The target was a bacterial RelE/ParE family toxin from a type II toxin-antitoxin system.

Target sequence: MRLEFNRQAASDISQIMDYYEGVAGEQLADEFYSELQAYLRKAADSPQKYSIREHGLRQVQLEKFPYHFLFRIVDDNTVRILVVRHHSRRPSLGLHRR

Starting nanobody, numbered sequentially along its chain: QVQLVESGGGMVQPGGSLRLSCAASGFTGKYIYLSWVRRAPGKGPEWVSDIRVDSGATWYADSVKGRFTISRDNAKNTLYLQMNSLKPEDTALYYCARHTLTGIGNPDHWGQGTQVTVSS

Co-folded model of the target and the binder:
Amino acid sequence: MRLEFNRQAASDISQIMDYYEGVAGEQLADEFYSELQAYLRKAADSPQKYSIREHGLRQVQLEKFPYHFLFRIVDDNTVRILVVRHHSRRPSLGLHRR
Amino acid sequence: QVQLVESGGGMVQPGGSLRLSCAASGFTGKYIYLSWVRRAPGKGPEWVSDIRVDSGATWYADSVKGRFTISRDNAKNTLYLQMNSLKPEDTALYYCARHTLTGIGNPDHWGQGTQVTVSS
């Protein structure tokens, strides 16, 4: 299925990339991007494999990096990424995003 | 303005090699990715490979890993896809594309494509 990004979720990704580049350099940022991309593709390929959790959203946890993203199936061809957040952030962060 | 123009497609026998080129210019900003994406007859787009312009990091789909190599010549503003050990299932229209972090899996600029045909 096709991926769409809420504008604030796109900003989430940019901020995480900037953080890793600033503290650790391009290689760690590229590793984060690589893992995020792999899990985004898995979610788009088989979105129904992820059970509905809080507020009708589905959660995908990264393995190597301490982040997860929440997504919604918006139609037959599209999943929308609402938030990419660190595990330590408030569970309500991004749930109201559309 | 972003410009993407592919070339280098053609017919080749199974086991052969081909190098695709994409004249790729007009990018601004940070986190710019150039991609090869292919569309086989009767199928949707399939991501092949990415390169990050500023870091040089590369990524490959499992179906092409070890056979295809993405590279970029910064001085010529040219993206390459070296395709080795070609198979009939590699037959497709190959696109050069650009995306940013917000366009992961959804490029915002596309070339017109170049045809690769692998047949006996």

All structures and binding effects here were computed, and would need experiments to confirm them.

The first round made the replacement Tyr31→Ala in the binder's CDR1 loop, and predicted binding was greatly reduced. The tyrosine had rested against target Met17, Asp18 and Glu21, hydrogen bonding to both the side chain and the backbone of Asp18. With alanine, the complex could not be modelled reliably, plausibly because a methyl group could supply neither the ring's broad surface nor its hydroxyl. The starting nanobody remained the best design so far.

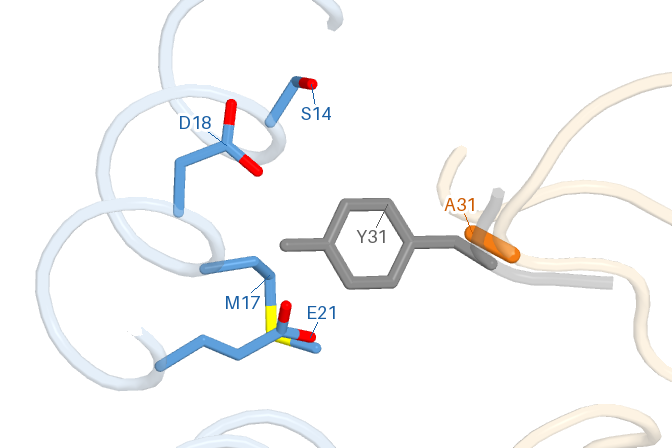
Tyr31→Ala is shown with the old side chain in gray, the new one in orange, and target Ser14, Met17, Asp18 and Glu21 in blue. The close-ups each come from a single predicted structure, whose polar contacts are dashed; some don't hold up in repeat predictions, and the text doesn't count them.

With Ala57→Asn in CDR2, the design ranked worse. Alanine had touched target Asp30, and asparagine kept that contact while adding a hydrogen bond to it. Polar groups must shed water before pairing, so the new bond may not have repaid that cost.

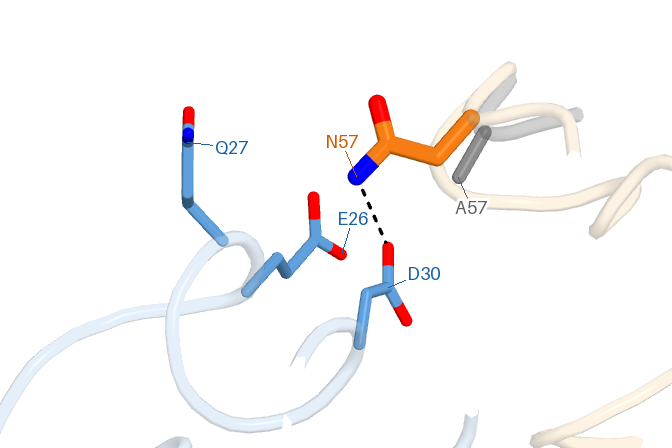
Ala57→Asn is shown beside target Glu26, Gln27 and Asp30.

In CDR3, Leu101→Trp was predicted to impair binding. Leucine had lain across target Ile13, Ser14, Met17 and Tyr33, a largely nonpolar patch. Tryptophan gained a hydrogen bond to Ser14 but lost touch with target Tyr33, suggesting that its large, flat ring fitted the patch less well.

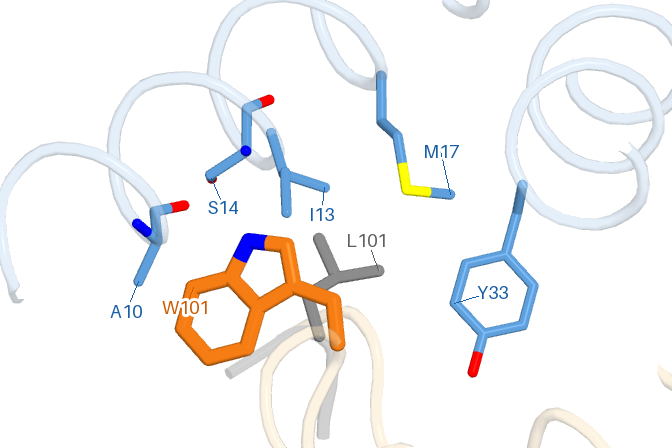
Leu101→Trp appears among target Ala10, Ile13, Ser14, Met17 and Tyr33.

The next round tried Tyr33→Phe in the binder's CDR1, leaving predicted binding essentially unchanged. Either ring sat against the target's own Tyr33, so the binder's hydroxyl appeared to contribute little here. The best design so far kept its tyrosine.

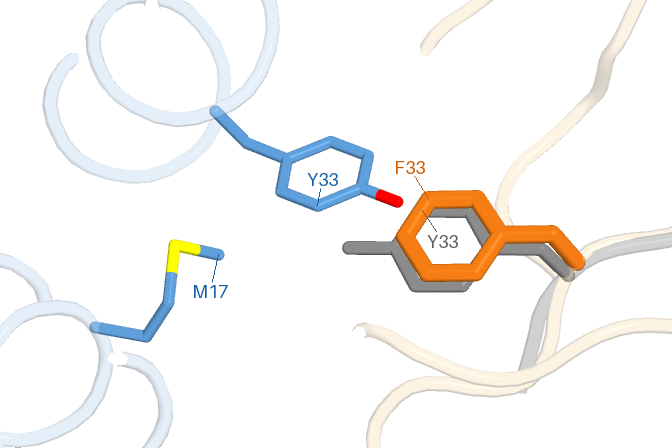
The binder's Tyr33→Phe is shown with target Met17 and Tyr33.

At the same binder position, Tyr33→Asn sent computed binding sharply down. A hydrogen bond to target Tyr33 took the place of the ring contact, and binder Asp54 no longer lay near the like-charged target Glu26. Both might have looked helpful, but the comparison with phenylalanine suggested that aromatic packing mattered much more.

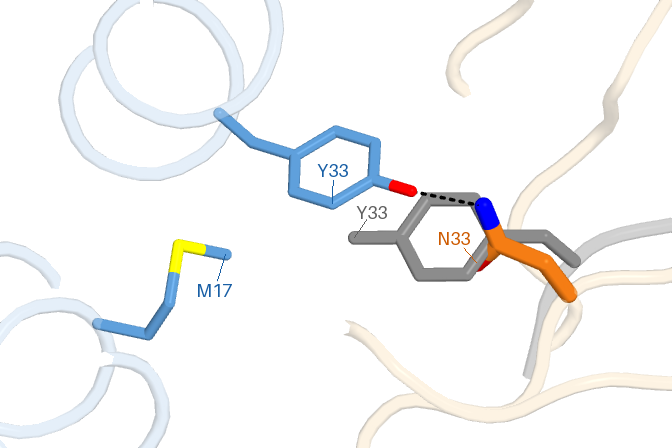
The binder's Tyr33→Asn is drawn next to target Met17 and Tyr33.

Tyr31→His, also in CDR1, ranked worse than the best design so far. Histidine still leaned on target Met17 and Glu21 and formed a hydrogen bond to the latter, but every contact with Asp18 disappeared. The smaller ring seemed to preserve part of the packing while lacking the reach of tyrosine's hydroxyl.

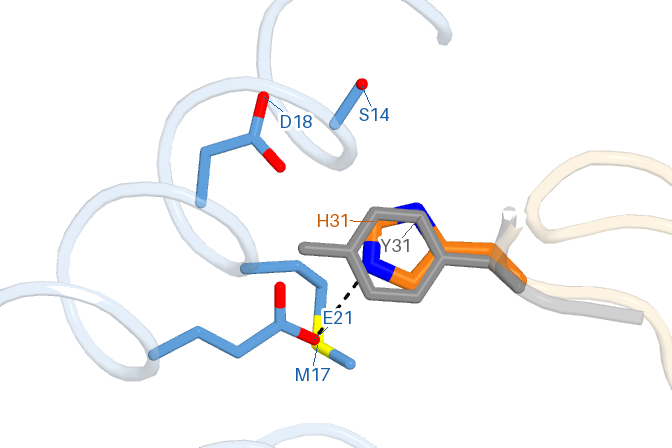
Tyr31→His is shown against target Ser14, Met17, Asp18 and Glu21.

When CDR2 received Ser55→Lys, predicted binding was reduced. Lysine stayed in contact with target Glu26 but formed no salt bridge, and serine's hydrogen bond to target Asp30 was lost. Hydrogen bonds also shifted elsewhere, with binder Trp59 releasing target Ser34 and binder Asp50 and His99 engaging target Tyr33. Even beside acidic residues, a short, well-placed hydroxyl apparently served better than a flexible positive charge.

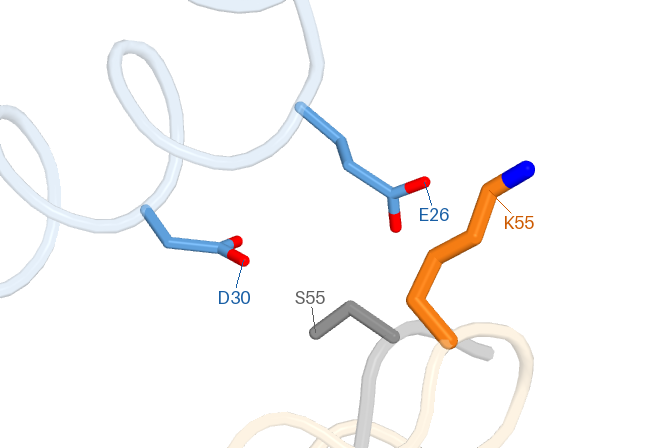
Ser55→Lys appears with target Glu26 and Asp30.

Computed binding went down with Arg52→Leu in CDR2. Arginine had made salt bridges to target Glu21 and Asp30, whereas leucine only grazed Asp30, and binder Ser55 also lost its contact with target Glu26. New hydrogen bonds from binder Tyr31 and His99 did not appear to make up for removing a charge that complemented this acidic patch.

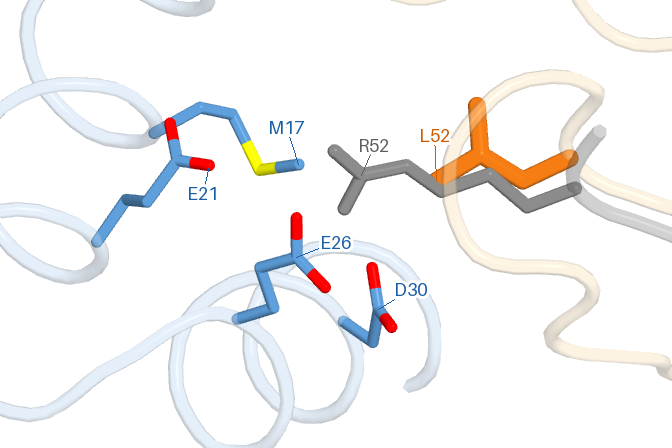
Arg52→Leu is shown among target Met17, Glu21, Glu26 and Asp30.

The following round placed Leu101→Pro in CDR3, and the design ranked worse. Proline retained target Tyr33 but no longer reached Ile13, Ser14 or Met17, although hydrogen bonds appeared elsewhere in the interface. Together with the tryptophan result, this suggested that leucine's value lay in spanning from Ile13 to Tyr33 on the target. Proline may also have constrained the loop.

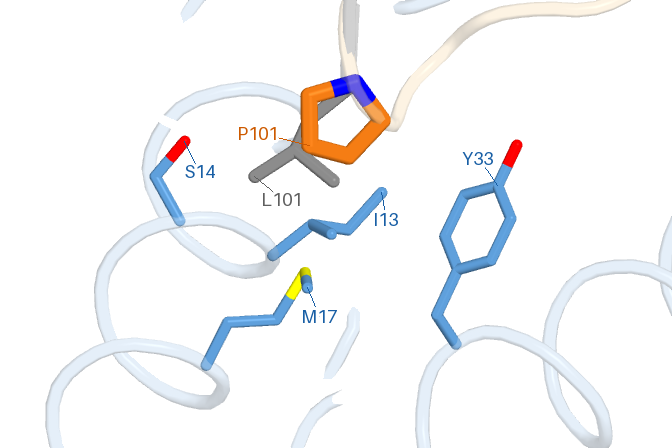
Leu101→Pro is drawn with target Ile13, Ser14, Met17 and Tyr33.

Further along CDR3, Ile104→Leu left predicted binding about the same. Isoleucine had touched target Tyr33 and Gln37, while leucine touched only Gln37. The position seemed to tolerate different branching in a nonpolar side chain of equal size, and isoleucine was retained.

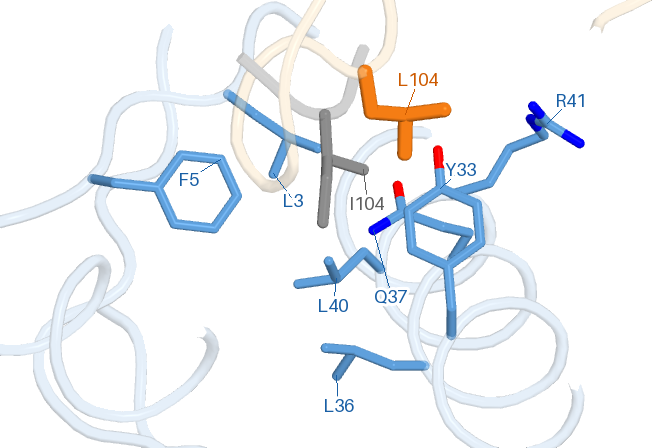
Ile104→Leu is shown amid target residues including Tyr33, Gln37, Leu40 and Arg41.

Back in CDR1, Tyr31→Lys was predicted to impair binding severely. No dependable arrangement of the complex emerged, so the new contacts could not be read. Lysine might have seemed a match for target Asp18 and Glu21, but charge was apparently no substitute for tyrosine's rigid ring and its hydrogen bonds to Asp18.

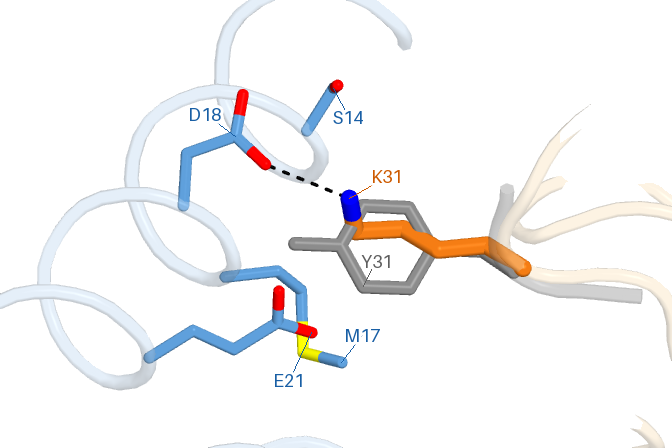
Tyr31→Lys appears beside target Ser14, Met17, Asp18 and Glu21.

A design carrying Tyr33→Gly in CDR1 ranked far worse. Glycine removed the side chain that had met target Tyr33, and the binder's placement became uncertain. This supported the need for a ring here, though added backbone flexibility could also have contributed.

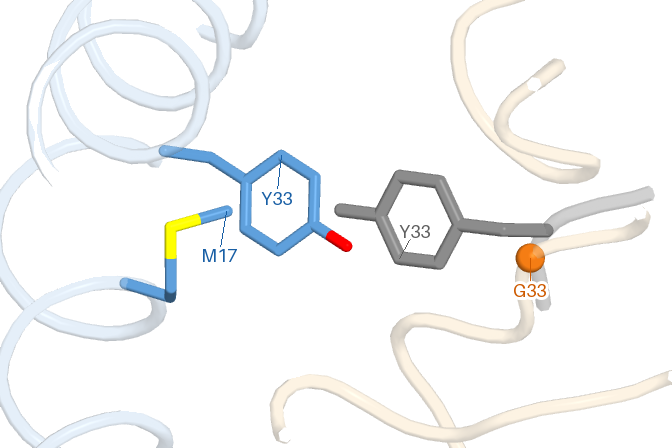
The binder's Tyr33→Gly is shown near target Met17 and Tyr33.

After Tyr31→Leu in CDR1, computed binding went down steeply. Leucine kept the contact with target Met17 but gave up Asp18 and Glu21, while binder Trp47 and Asp50 picked up contacts elsewhere. Nonpolar bulk alone thus seemed insufficient, and histidine's milder penalty pointed to the usefulness of a polar aromatic ring.

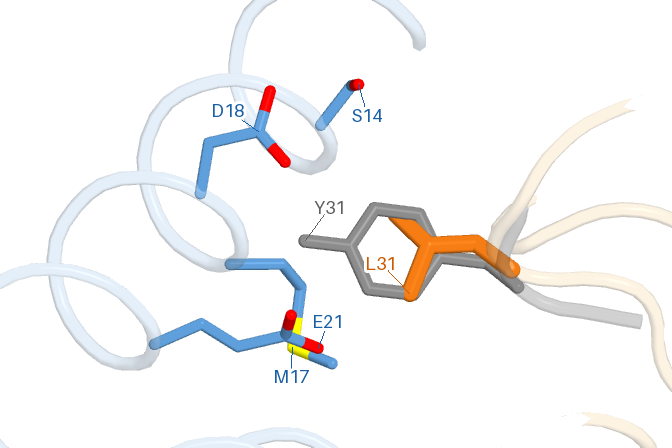
Tyr31→Leu is drawn against target Ser14, Met17, Asp18 and Glu21.

The next round tried Trp59→Gln in CDR2, and predicted binding was improved. Tryptophan had covered target Asp30, Tyr33 and Ser34, with a hydrogen bond to Ser34. In this model glutamine touched only Ser34, and binder Ile104 gained a contact with target Arg41. These contacts did not readily explain the gain, though a smaller, polar side chain may have suited this mostly polar stretch of helix. The variant became the best design so far, and Gln59 was carried forward.

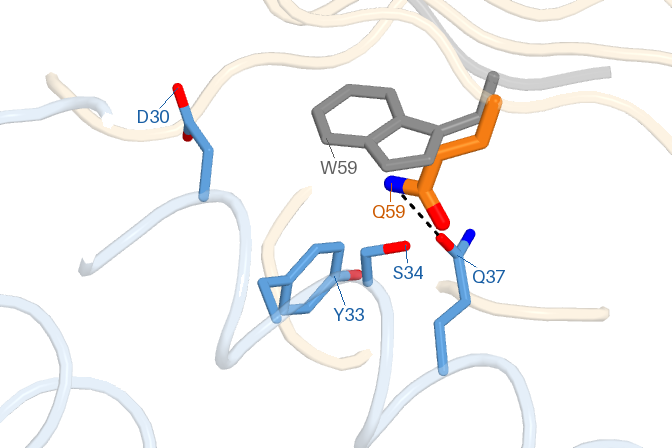
Trp59→Gln is shown with target Asp30, Tyr33, Ser34 and Gln37.

Tyr31→His was then repeated in the Gln59 design, where it ranked worse. As before, histidine stayed against target Met17 and Glu21 but exchanged the hydrogen bonding to Asp18 for a bond to Glu21. The preference for tyrosine in CDR1 had survived the change in CDR2.

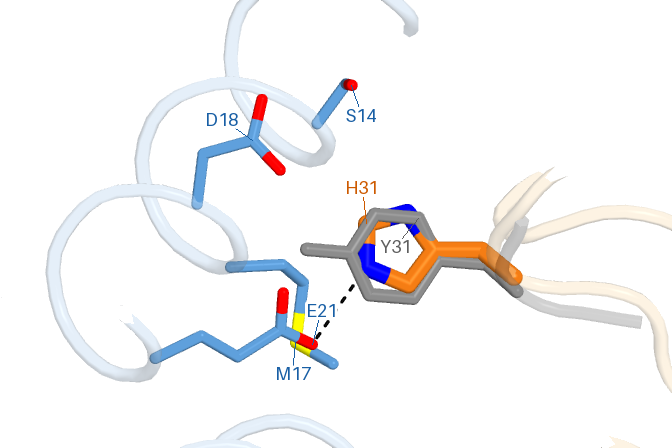
Tyr31→His appears alongside target Ser14, Met17, Asp18 and Glu21.

Repeating Ile104→Leu in that design left computed binding roughly level. Here the CDR3 isoleucine had met target Leu3, Gln37, Leu40 and Arg41, and leucine kept all but Arg41. The two side chains again looked nearly interchangeable, and isoleucine stayed.

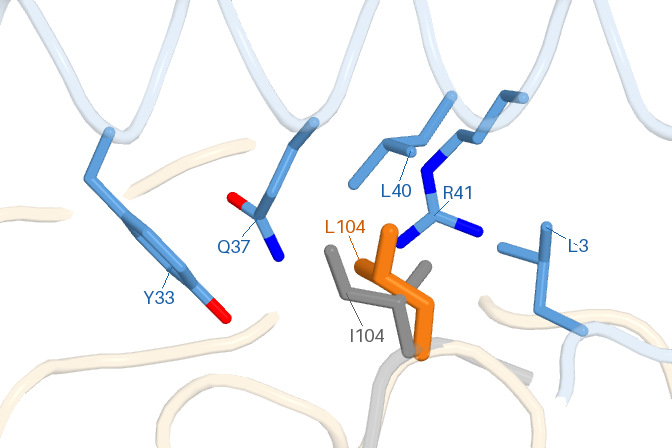
Ile104→Leu is drawn among target Leu3, Tyr33, Gln37, Leu40 and Arg41.

With Thr102→Met in CDR3, computed binding went up. Threonine had sat against target Phe5 and Ala10, while methionine lay against Arg7 and Ala10. Its binder neighbours adjusted too: Ile104 took up target Phe5 and left Leu3 and Arg41, and Leu101 parted from target Met17. The longer, flexible side chain may have fitted well along Ala10 and the hydrocarbon portion of Arg7, though the loop's resettling could also have mattered. Met102 joined Gln59 in the best design so far.

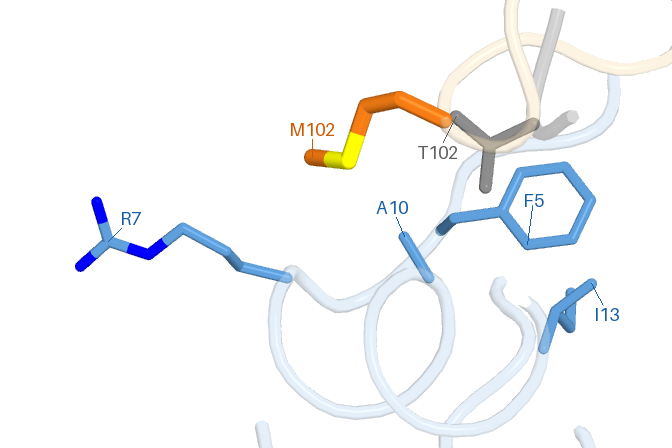
Thr102→Met is shown beside target Phe5, Arg7, Ala10 and Ile13.

Made in that design, Asp50→His in CDR2 greatly reduced predicted binding. Aspartate had hydrogen bonded to target Gln37, whereas histidine lay against target Tyr33. Binder His99 lost its hydrogen bond to that tyrosine and Met102 lost target Arg7, although binder Asn106 gained a bond to the backbone of target Leu3. The bulkier ring probably disturbed a polar network that aspartate had supported.

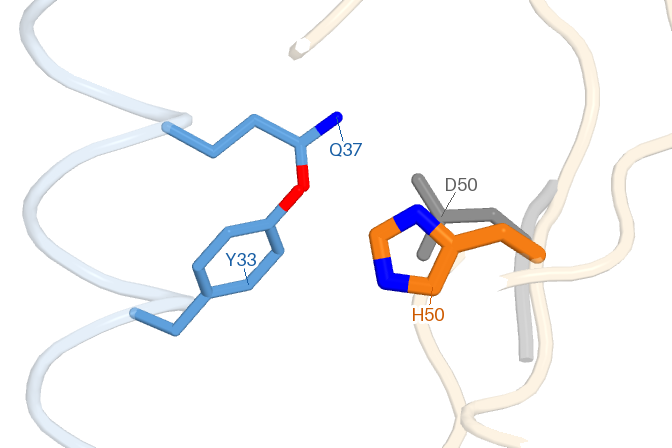
Asp50→His appears with target Tyr33 and Gln37.

In CDR3, the replacement Ile104→Trp ranked worse. Isoleucine had nestled against target Phe5, Tyr33 and Leu40, but tryptophan found no lasting contact. The bond from binder Asp50 to target Gln37 also vanished, and binder Met102 shifted from target Arg7 to Phe5. Since leucine had been tolerated, the likely problem was a ring too large for the space.

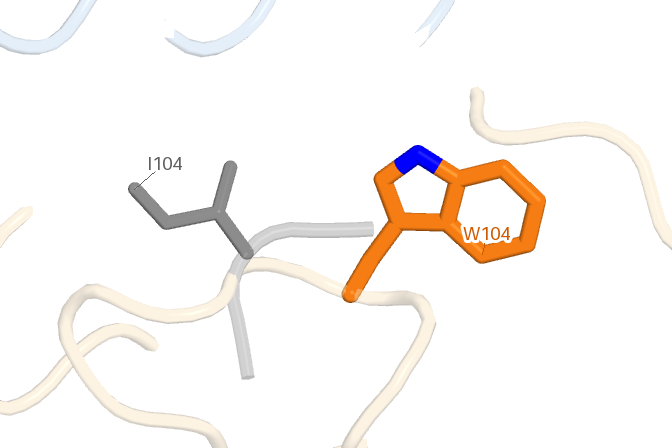
Ile104→Trp is shown with the old binder laid onto the new pose.

The best design overall carried Trp59→Gln and Thr102→Met. It ranked far better than the starting nanobody, and its interface was predicted with confidence. In the final model, Gln59 lay against target Tyr33 and Ser34 and hydrogen bonded to Ser34.

Final sequence: QVQLVESGGGMVQPGGSLRLSCAASGFTGKYIYLSWVRRAPGKGPEWVSDIRVDSGATQYADSVKGRFTISRDNAKNTLYLQMNSLKPEDTALYYCARHTLMGIGNPDHWGQGTQVTVSS

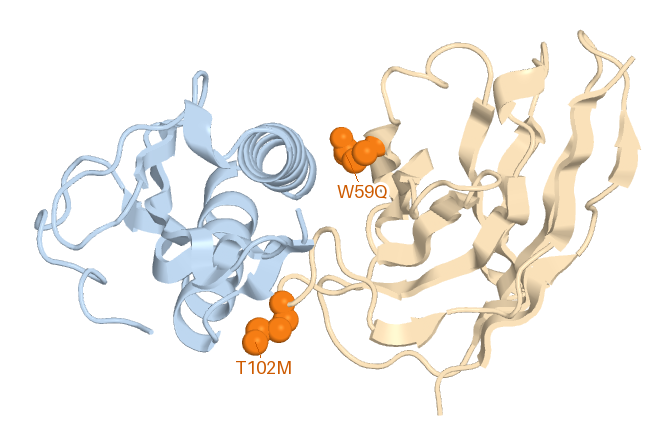
The whole final complex is shown with the target in pale blue, the binder in pale orange, and the Trp59→Gln and Thr102→Met side chains as orange spheres.

Against this target, the predictions favored a binder anchored by aromatic residues in CDR1. Position 31 did best as tyrosine, lying on target Met17 and Glu21 and hydrogen bonding to Asp18, while position 33 accepted tyrosine or phenylalanine against target Tyr33. In CDR2, they favored Arg52 facing the target's acidic Glu21, Glu26 and Asp30, with small residues at 55 and 57, aspartate at 50 to meet target Gln37, and glutamine over tryptophan at 59. In CDR3, they favored nonpolar side chains of moderate size: leucine at 101, methionine at 102, and isoleucine or leucine at 104.

The predictions argued against removing either CDR1 ring, giving up the charge at 52, putting histidine at 50 or proline at 101, and crowding 101 or 104 with tryptophan. They also gave no reward for placing lysine at 31 or 55 near the target's acids, or for a new hydrogen bond that came at the expense of a well-fitting side chain.